Fitting a nanobody to a phage tail protein

How does a binder cover greasy side chains when charged ones lie right beside them? This site on a phage tail protein posed that problem: a helix and neighboring strands presented hydrophobic residues among aspartates and arginines, and a charge that loses its water generally needs a partner in return.

The target sequence: MGVFVRIRGWLECDDRQLTQVEEIVQADDADQTYSGGWTFPPRQYNFTNWVFYGAEMRARSVDWFLERLRSVARIPASDDDGDLITGLFFVSHEVDGMSEWQVRDGTVMIQAASQEYQFLDE

The starting nanobody: QLQLVESGGGLVQAGGSLRLSCTASGFSFRMGWFRQGPGKEREFVASIYVPTTRAYYADSVKGRFTISRDNAKNTLYLQMNSLKSEDTAVYYCAATEEFVAYDESDFAYWGKGTRVTVSS

The predicted pose of the binder on its target:
């Protein structure tokens, strides 16, 4: 039994981007144990798609998750308005604390979680 | 390939202070400082979990050394206060891109080191 990491978050994207997100996060991996944490609610009014994630995973699997998130961040805008995928994930290392992993501007930006959110880190 | 460049070493009198810097060329989950004194094995000094800046210290330096990081410059610092002759060593910056790191062997990337000499 190793150190565990709790990951909770979501992405916002359009219909074309959603198809690529599904391909990336559902692509075959070593055991797909943590791919089941992705949830795709029914279509939303105003054409925004929400993709949620929740899981507790072993720390060794976090590199896998980050690589998938980076791949999602690199998905291009679907048309000439330039809208890239955005998202926010709280990543709680059970010993080292909680960080915010922000999907924006084509990348994943990682920083310490604001003190206001620390109640989420049990 | 992650590159690490240390600077800031030098000669200092006992009781003095020195600040080491290490600039990294990319992201890493953990960074740290190790040191090797004359005729000794390399030993852990301090480390930081980059995402939260949570810091860890060897007992021999607790209260005297402070590890910190400037995210904008991707630069790791070691503030060394109340220096003692036994702190004389080559100090190495180390990093890993892997999420899990428990000891020295888990750090894949190393700088060339910077020498600190503490005289009485």
């Amino acid at each position: 039994m190793g150190v565990f990491v709790r990951i909770r978050g979501w992405l916002e994207c359009d219909d074309r981007q959603l198809t690529q997100v599904e391909e990336i996060v559902q692509a075959d991996d070593a055991d797909q144990t943590y791919s089941g944490g992705w949830t795709f609610p029914p279509r939303q009014y105003n054409f925004t798609n929400w993709v949620f994630y929740g899981a507790e995973m072993r720390a060794r699997s976090v590199d896998w998750f980050l690589e998938r998130l980076r791949s999602v961040a690199r998905i291009p805008a679907s048309d000439d308005d330039g809208d890239l995928i955005t998202g926010l994930f709280f990543v709680s290392h059970e010993v080292d604390g909680m960080s915010e992993w922000q999907v924006r501007d084509g990348t994943v930006m990682i920083q310490a979680a604001s003190q206001e959110y620390q109640f989420l880190d049990e | 390939q992650l590159q690490l460049v240390e600077s800031g070493g030098g000669l200092v009198q006992a009781g003095g202070s020195l600040r080491l810097s290490c600039t990294a060329s990319g992201f890493s989950f953990r960074m740290g400082w190790f040191r090797q004194g004359p005729g000794k094995e390399r030993e852990f000094v301090a480390s930081i979990y980059v995402p939260t800046t949570r810091a860890y210290y060897a007992d021999s330096v607790k209260g005297r050394f402070t590890i910190s990081r400037d995210n904008a410059k991707n630069t790791l610092y070691l503030q060394m206060n109340s220096l003692k002759s036994e702190d004389t060593a080559v100090y190495y910056c180390a990093a890993t891109e892997e999420f899990v790191a428990y000891d020295e062997s888990d750090f894949a990337y190393w700088g060339k080191g910077t020498r600190v000499t503490v005289s009485s």

Residues were numbered sequentially along each chain, without an antibody numbering scheme. All structures and binding outcomes were computational estimates, and none was measured. Each variant was made from, and compared with, the best so far, called the working design.

We began with P51Y/E98Y/V100L. The binder's P51 lay against target I110 and shared a backbone hydrogen bond with target A112. On the target helix, binder E98 grazed D63, and binder V100 rested on A59 and R60. The predicted effect was strongly negative. No reliable pose emerged, so contacts could not explain the loss, and no single mutation could be blamed.

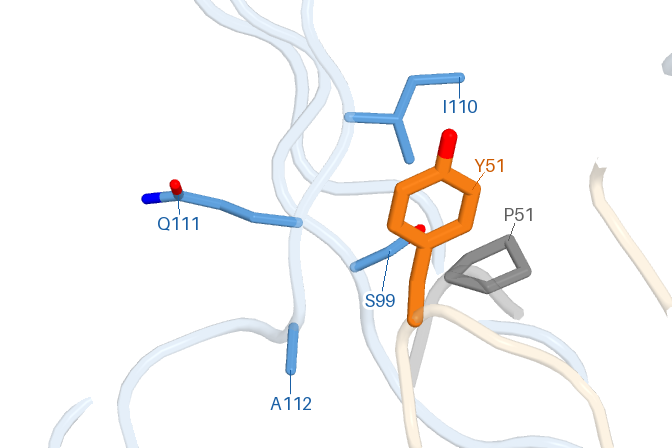
P51Y near target I110 and A112, with the old side chain gray, the new one orange and target residues blue. Here and below, any dashes link polar atoms that lie close in one sampled model; the text counts only contacts that most of the models share.

Next came Y49F/R54S/V100D. Binder Y49 touched target H93 and D96, binder R54 hydrogen-bonded to the backbone of target V95, and the valine sat on the helix. This combination was predicted to be tolerated, without gain, so the starting design stayed. The phenylalanine kept only target D96, the serine bonded to that residue's backbone, and the aspartate retained the valine's neighbors. The effects may have been small, or may have cancelled.

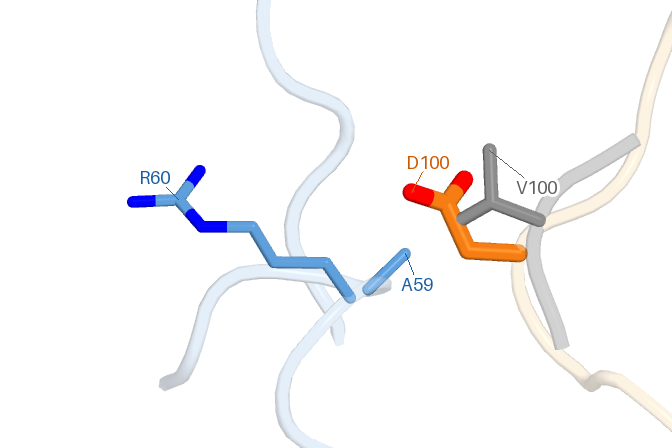
V100D beside target A59 and R60.

In R30Y/Y56N/F99Y, the old arginine had formed a salt bridge with target D96, and the old tyrosine a hydrogen bond to it. Binder F99 had nestled among target V5, A59, V62 and H93. The variant was predicted to be advantageous and became the working design. Binder Y30 now hydrogen-bonded to both target H93 and D96, while binder N56 had no lasting contact and Y99 kept the phenylalanine's partners. Engaging histidine and aspartate together plausibly outweighed the lost salt bridge, although this variant did not isolate that change.

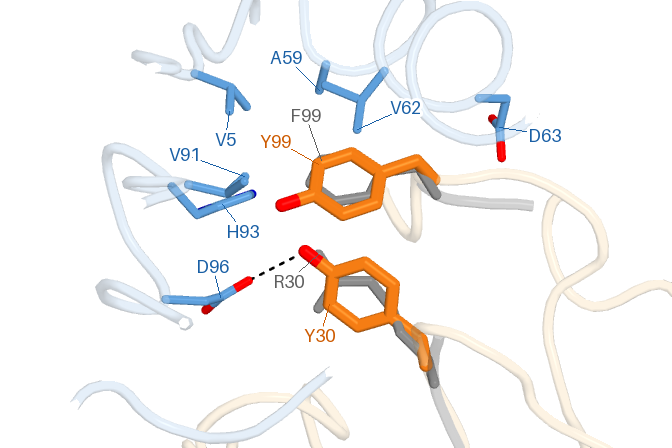
F99Y and R30Y with target V5, V62, H93 and D96.

V100D was then tried alone, replacing the valine against target A59 and R60. Its predicted effect was positive, and it was carried forward. The aspartate touched the same residues, so the contacts offered no clear explanation. A negative charge near the target arginine may have helped, though no salt bridge appeared.

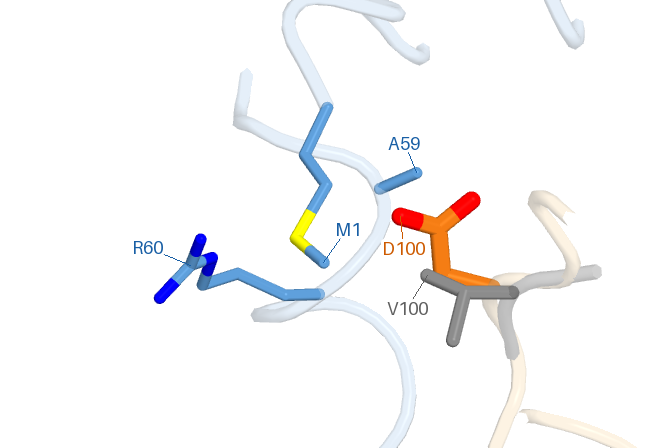
V100D with target M1, A59 and R60.

Y49N shortened the binder side chain that leaned on target H93 and D96. It was predicted to be advantageous and joined the working design. The asparagine hydrogen-bonded to target D96. Elsewhere, binder F27 reached target L66 and binder F29 reached target V62 and D63, while binder Y99 lost a backbone hydrogen bond to that aspartate. A compact donor probably suited target D96 and may have let the phenylalanines settle against the helix.

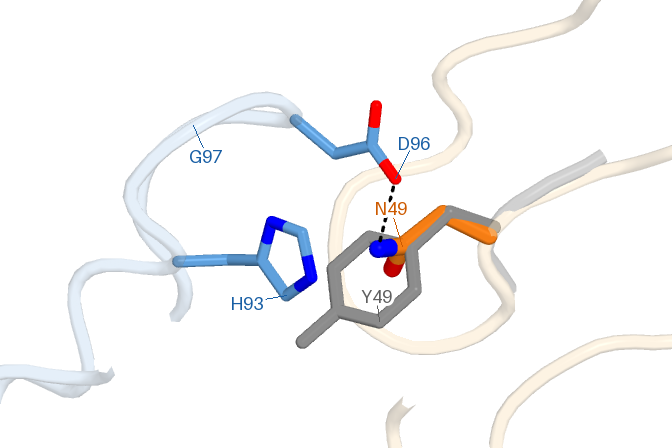
Y49N near target H93, D96 and G97.

With R54S, we looked at a binder arginine that by now simply rested against target D96. The mutation was predicted to be tolerated, with no advantage, and was not kept. Serine maintained the contact, suggesting that the arginine's length and charge added little.

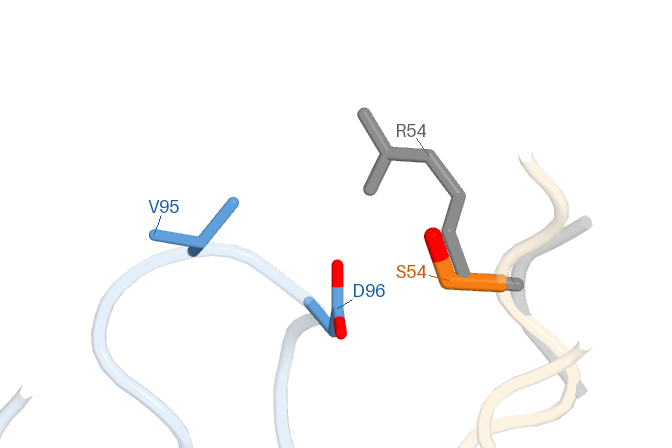
R54S beside target V95 and D96.

T52N/E97A followed. Binder T52 hydrogen-bonded to the backbone of target D96 and lay along target D96, G97 and M98, whereas binder E97 only brushed target D63. The pair was predicted to be severely damaging, and the nanobody could not be placed with confidence. Losing threonine's close fit seemed the likelier cause, but the mutations were not tested separately.

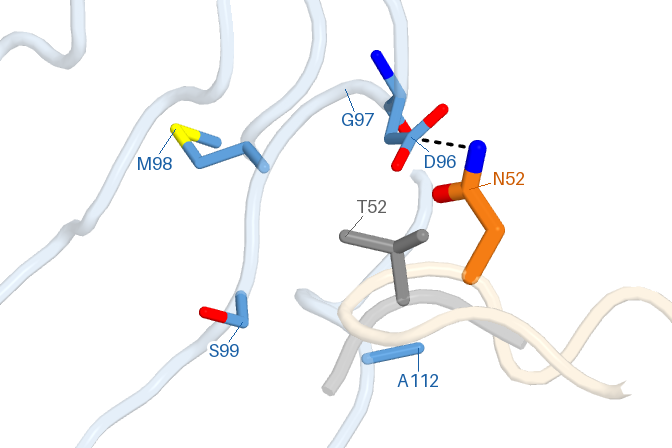
T52N alongside target D96, G97 and M98.

T53E/D100V altered two lightly engaged binder residues: the threonine just reached target A112, and the aspartate now only skimmed target V3 and A59. The predicted effect was positive, and both mutations entered the working design. Binder E53 pressed against target A112, the restored valine met target A59 and R60, and binder E98 and D106 gained salt bridges to that arginine, although the glutamate also approached the like-charged target D63. Aspartate had earlier beaten valine at position 100, so either T53E supplied the gain or the preference had shifted with the surroundings.

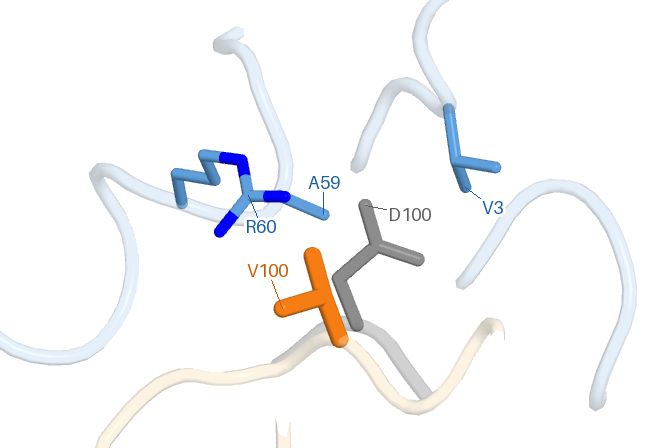
D100V near target V3, A59 and R60.

E98Y/Y99E exchanged neighbors on the binder: the glutamate paired with target R60, and the tyrosine seated on target V5, V62 and H93. This swap was predicted to be highly damaging. It gave no trustworthy pose, but removing a salt bridge while putting a carboxylate on a largely hydrophobic patch would be expected to cost binding.

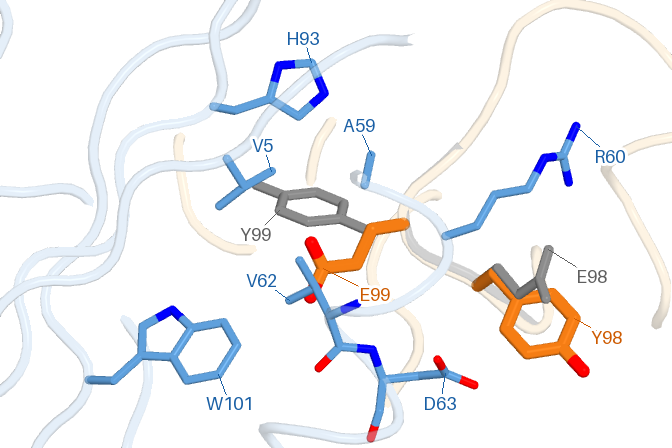
Y99E and E98Y, laid onto the earlier design's pose, with target V5, R60, V62, D63 and H93.

P51F changed only the binder proline that met target I110 and A112. The predicted effect was sharply negative. Phenylalanine preserved both the packing and the backbone hydrogen bond, yet binder F29 lost target L66 and binder E53 lost target A112. Proline's small, rigid ring probably helped position the surrounding interface, which would also fit the earlier variant containing P51Y.

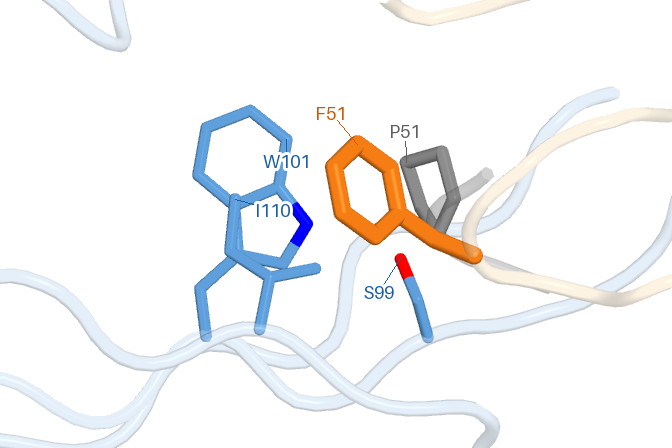
P51F near target S99, W101 and I110.

F27R/Y102H replaced two of the binder's aromatic residues. The phenylalanine covered target L66, R70 and I110, and the tyrosine lay on target V3 and hydrogen-bonded to its backbone. Together the mutations were predicted to be very damaging. The new arginine formed salt bridges with target D63 and E67 but sat near the positive target R70, the histidine scarcely reached target M1 and V3, and binder D106 lost its bridge to target R60. New ion pairs apparently did not repay what was given up.

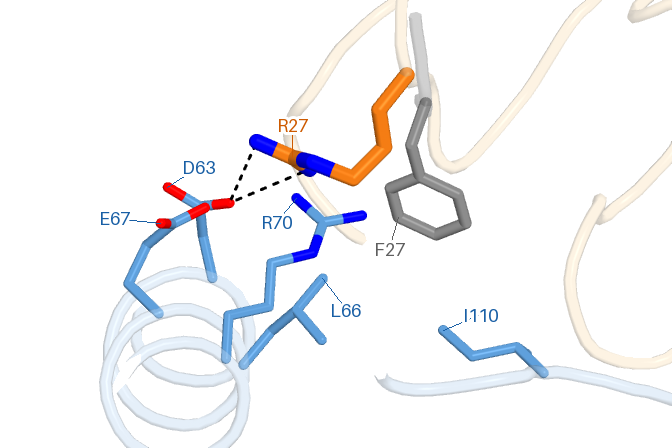
F27R among target D63, L66, E67, R70 and I110.

E97H/Y102I changed that same tyrosine on target V3, along with the binder glutamate at the edge of target D63. The predicted effect was neutral, and the working design stood. The histidine remained marginal, and the isoleucine hardly touched target V3. The tyrosine's hydrogen bond thus looked dispensable, pointing toward F27R as the previous variant's main problem.

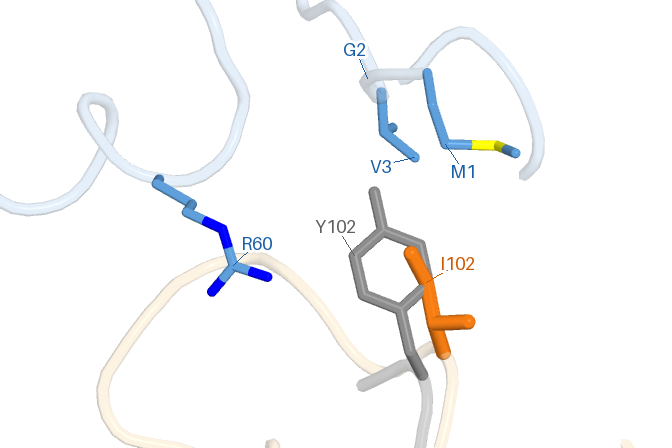
Y102I near target M1, G2 and V3.

In Y30R/V100M/Y102W, the outgoing binder residues were the tyrosine bonded to target H93 and D96, the valine on target A59 and R60, and the tyrosine on target V3. The variant was predicted to be severely damaging, with no dependable pose to inspect. Lost hydrogen bonds, added bulk or both could have been responsible.

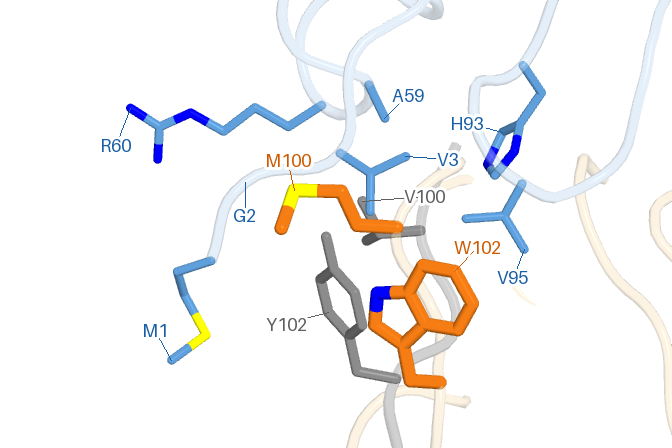
Y102W and V100M with target V3, A59 and R60.

Y30R/E98R put arginines in place of the binder tyrosine engaging target H93 and D96 and the binder glutamate paired with target R60. Here the predicted effect was strongly negative. Binder R30 bridged to target D96 but missed the histidine, and binder R98 paired with target D63 instead of R60. Binder F27 and F29 lost helix contacts, despite some new packing on the strands. The opposite charges found each other, but perhaps at the expense of the overall fit.

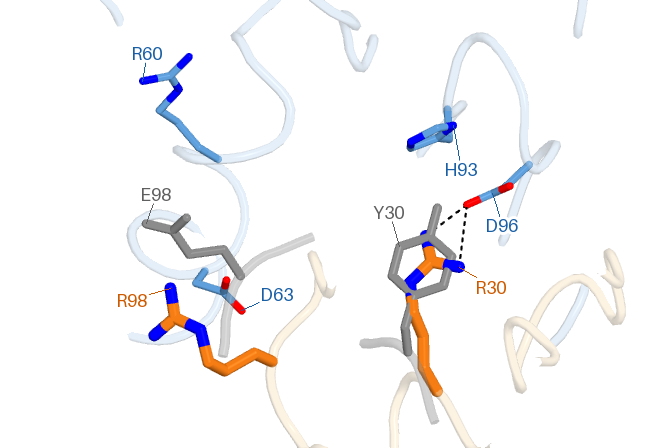
Y30R and E98R with target R60, D63, H93 and D96.

F27I substituted a branched aliphatic side chain for the binder ring spanning target L66, R70 and I110. It was predicted to be damaging, though less so than F27R/Y102H. Isoleucine made only glancing contact with target R70, suggesting that hydrophobicity without the ring's reach was insufficient.

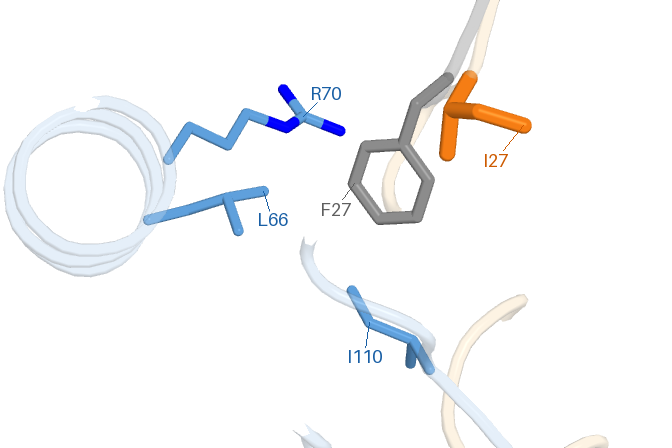
F27I near target L66, R70 and I110.

The best design overall was the one produced by T53E/D100V. It carried R30Y/Y49N/T53E/Y56N/F99Y relative to the start, with position 100 back at valine. It was predicted to be far better than the starting nanobody, and its interface was modelled with confidence.

Its sequence: QLQLVESGGGLVQAGGSLRLSCTASGFSFYMGWFRQGPGKEREFVASINVPTERANYADSVKGRFTISRDNAKNTLYLQMNSLKSEDTAVYYCAATEEYVAYDESDFAYWGKGTRVTVSS

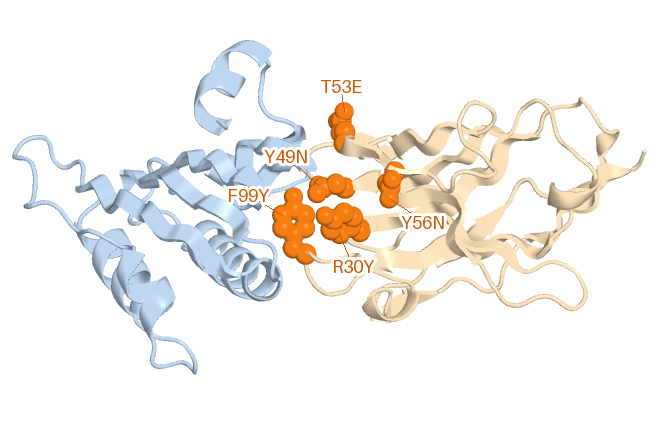
The whole final complex, with the target pale blue, the binder pale orange and side chains that differ from the start as orange spheres.

What, then, did this target want? The predictions favored aromatic rings over its hydrophobic surface: binder F27 on target L66 and I110, binder F29 on target V62, L66 and W101, and a ring at binder position 99 on target V5, V62 and H93. Around target D96 they favored neutral hydrogen-bond donors, namely binder Y30, N49 and T52, with the asparagine supported by a single mutation. They also favored the compact binder P51 against target I110, and acidic partners such as binder E98 and D106 for target R60.

Binder positions 54, 97 and 102 appeared more forgiving, and position 100 accepted valine or aspartate. The predictions argued against a bulky ring at binder position 51 and against giving up the ring at 27. Less directly, since these changes came in combination, they disfavored arginine at 27, 30 or 98, asparagine at 52 and a carboxylate at 99.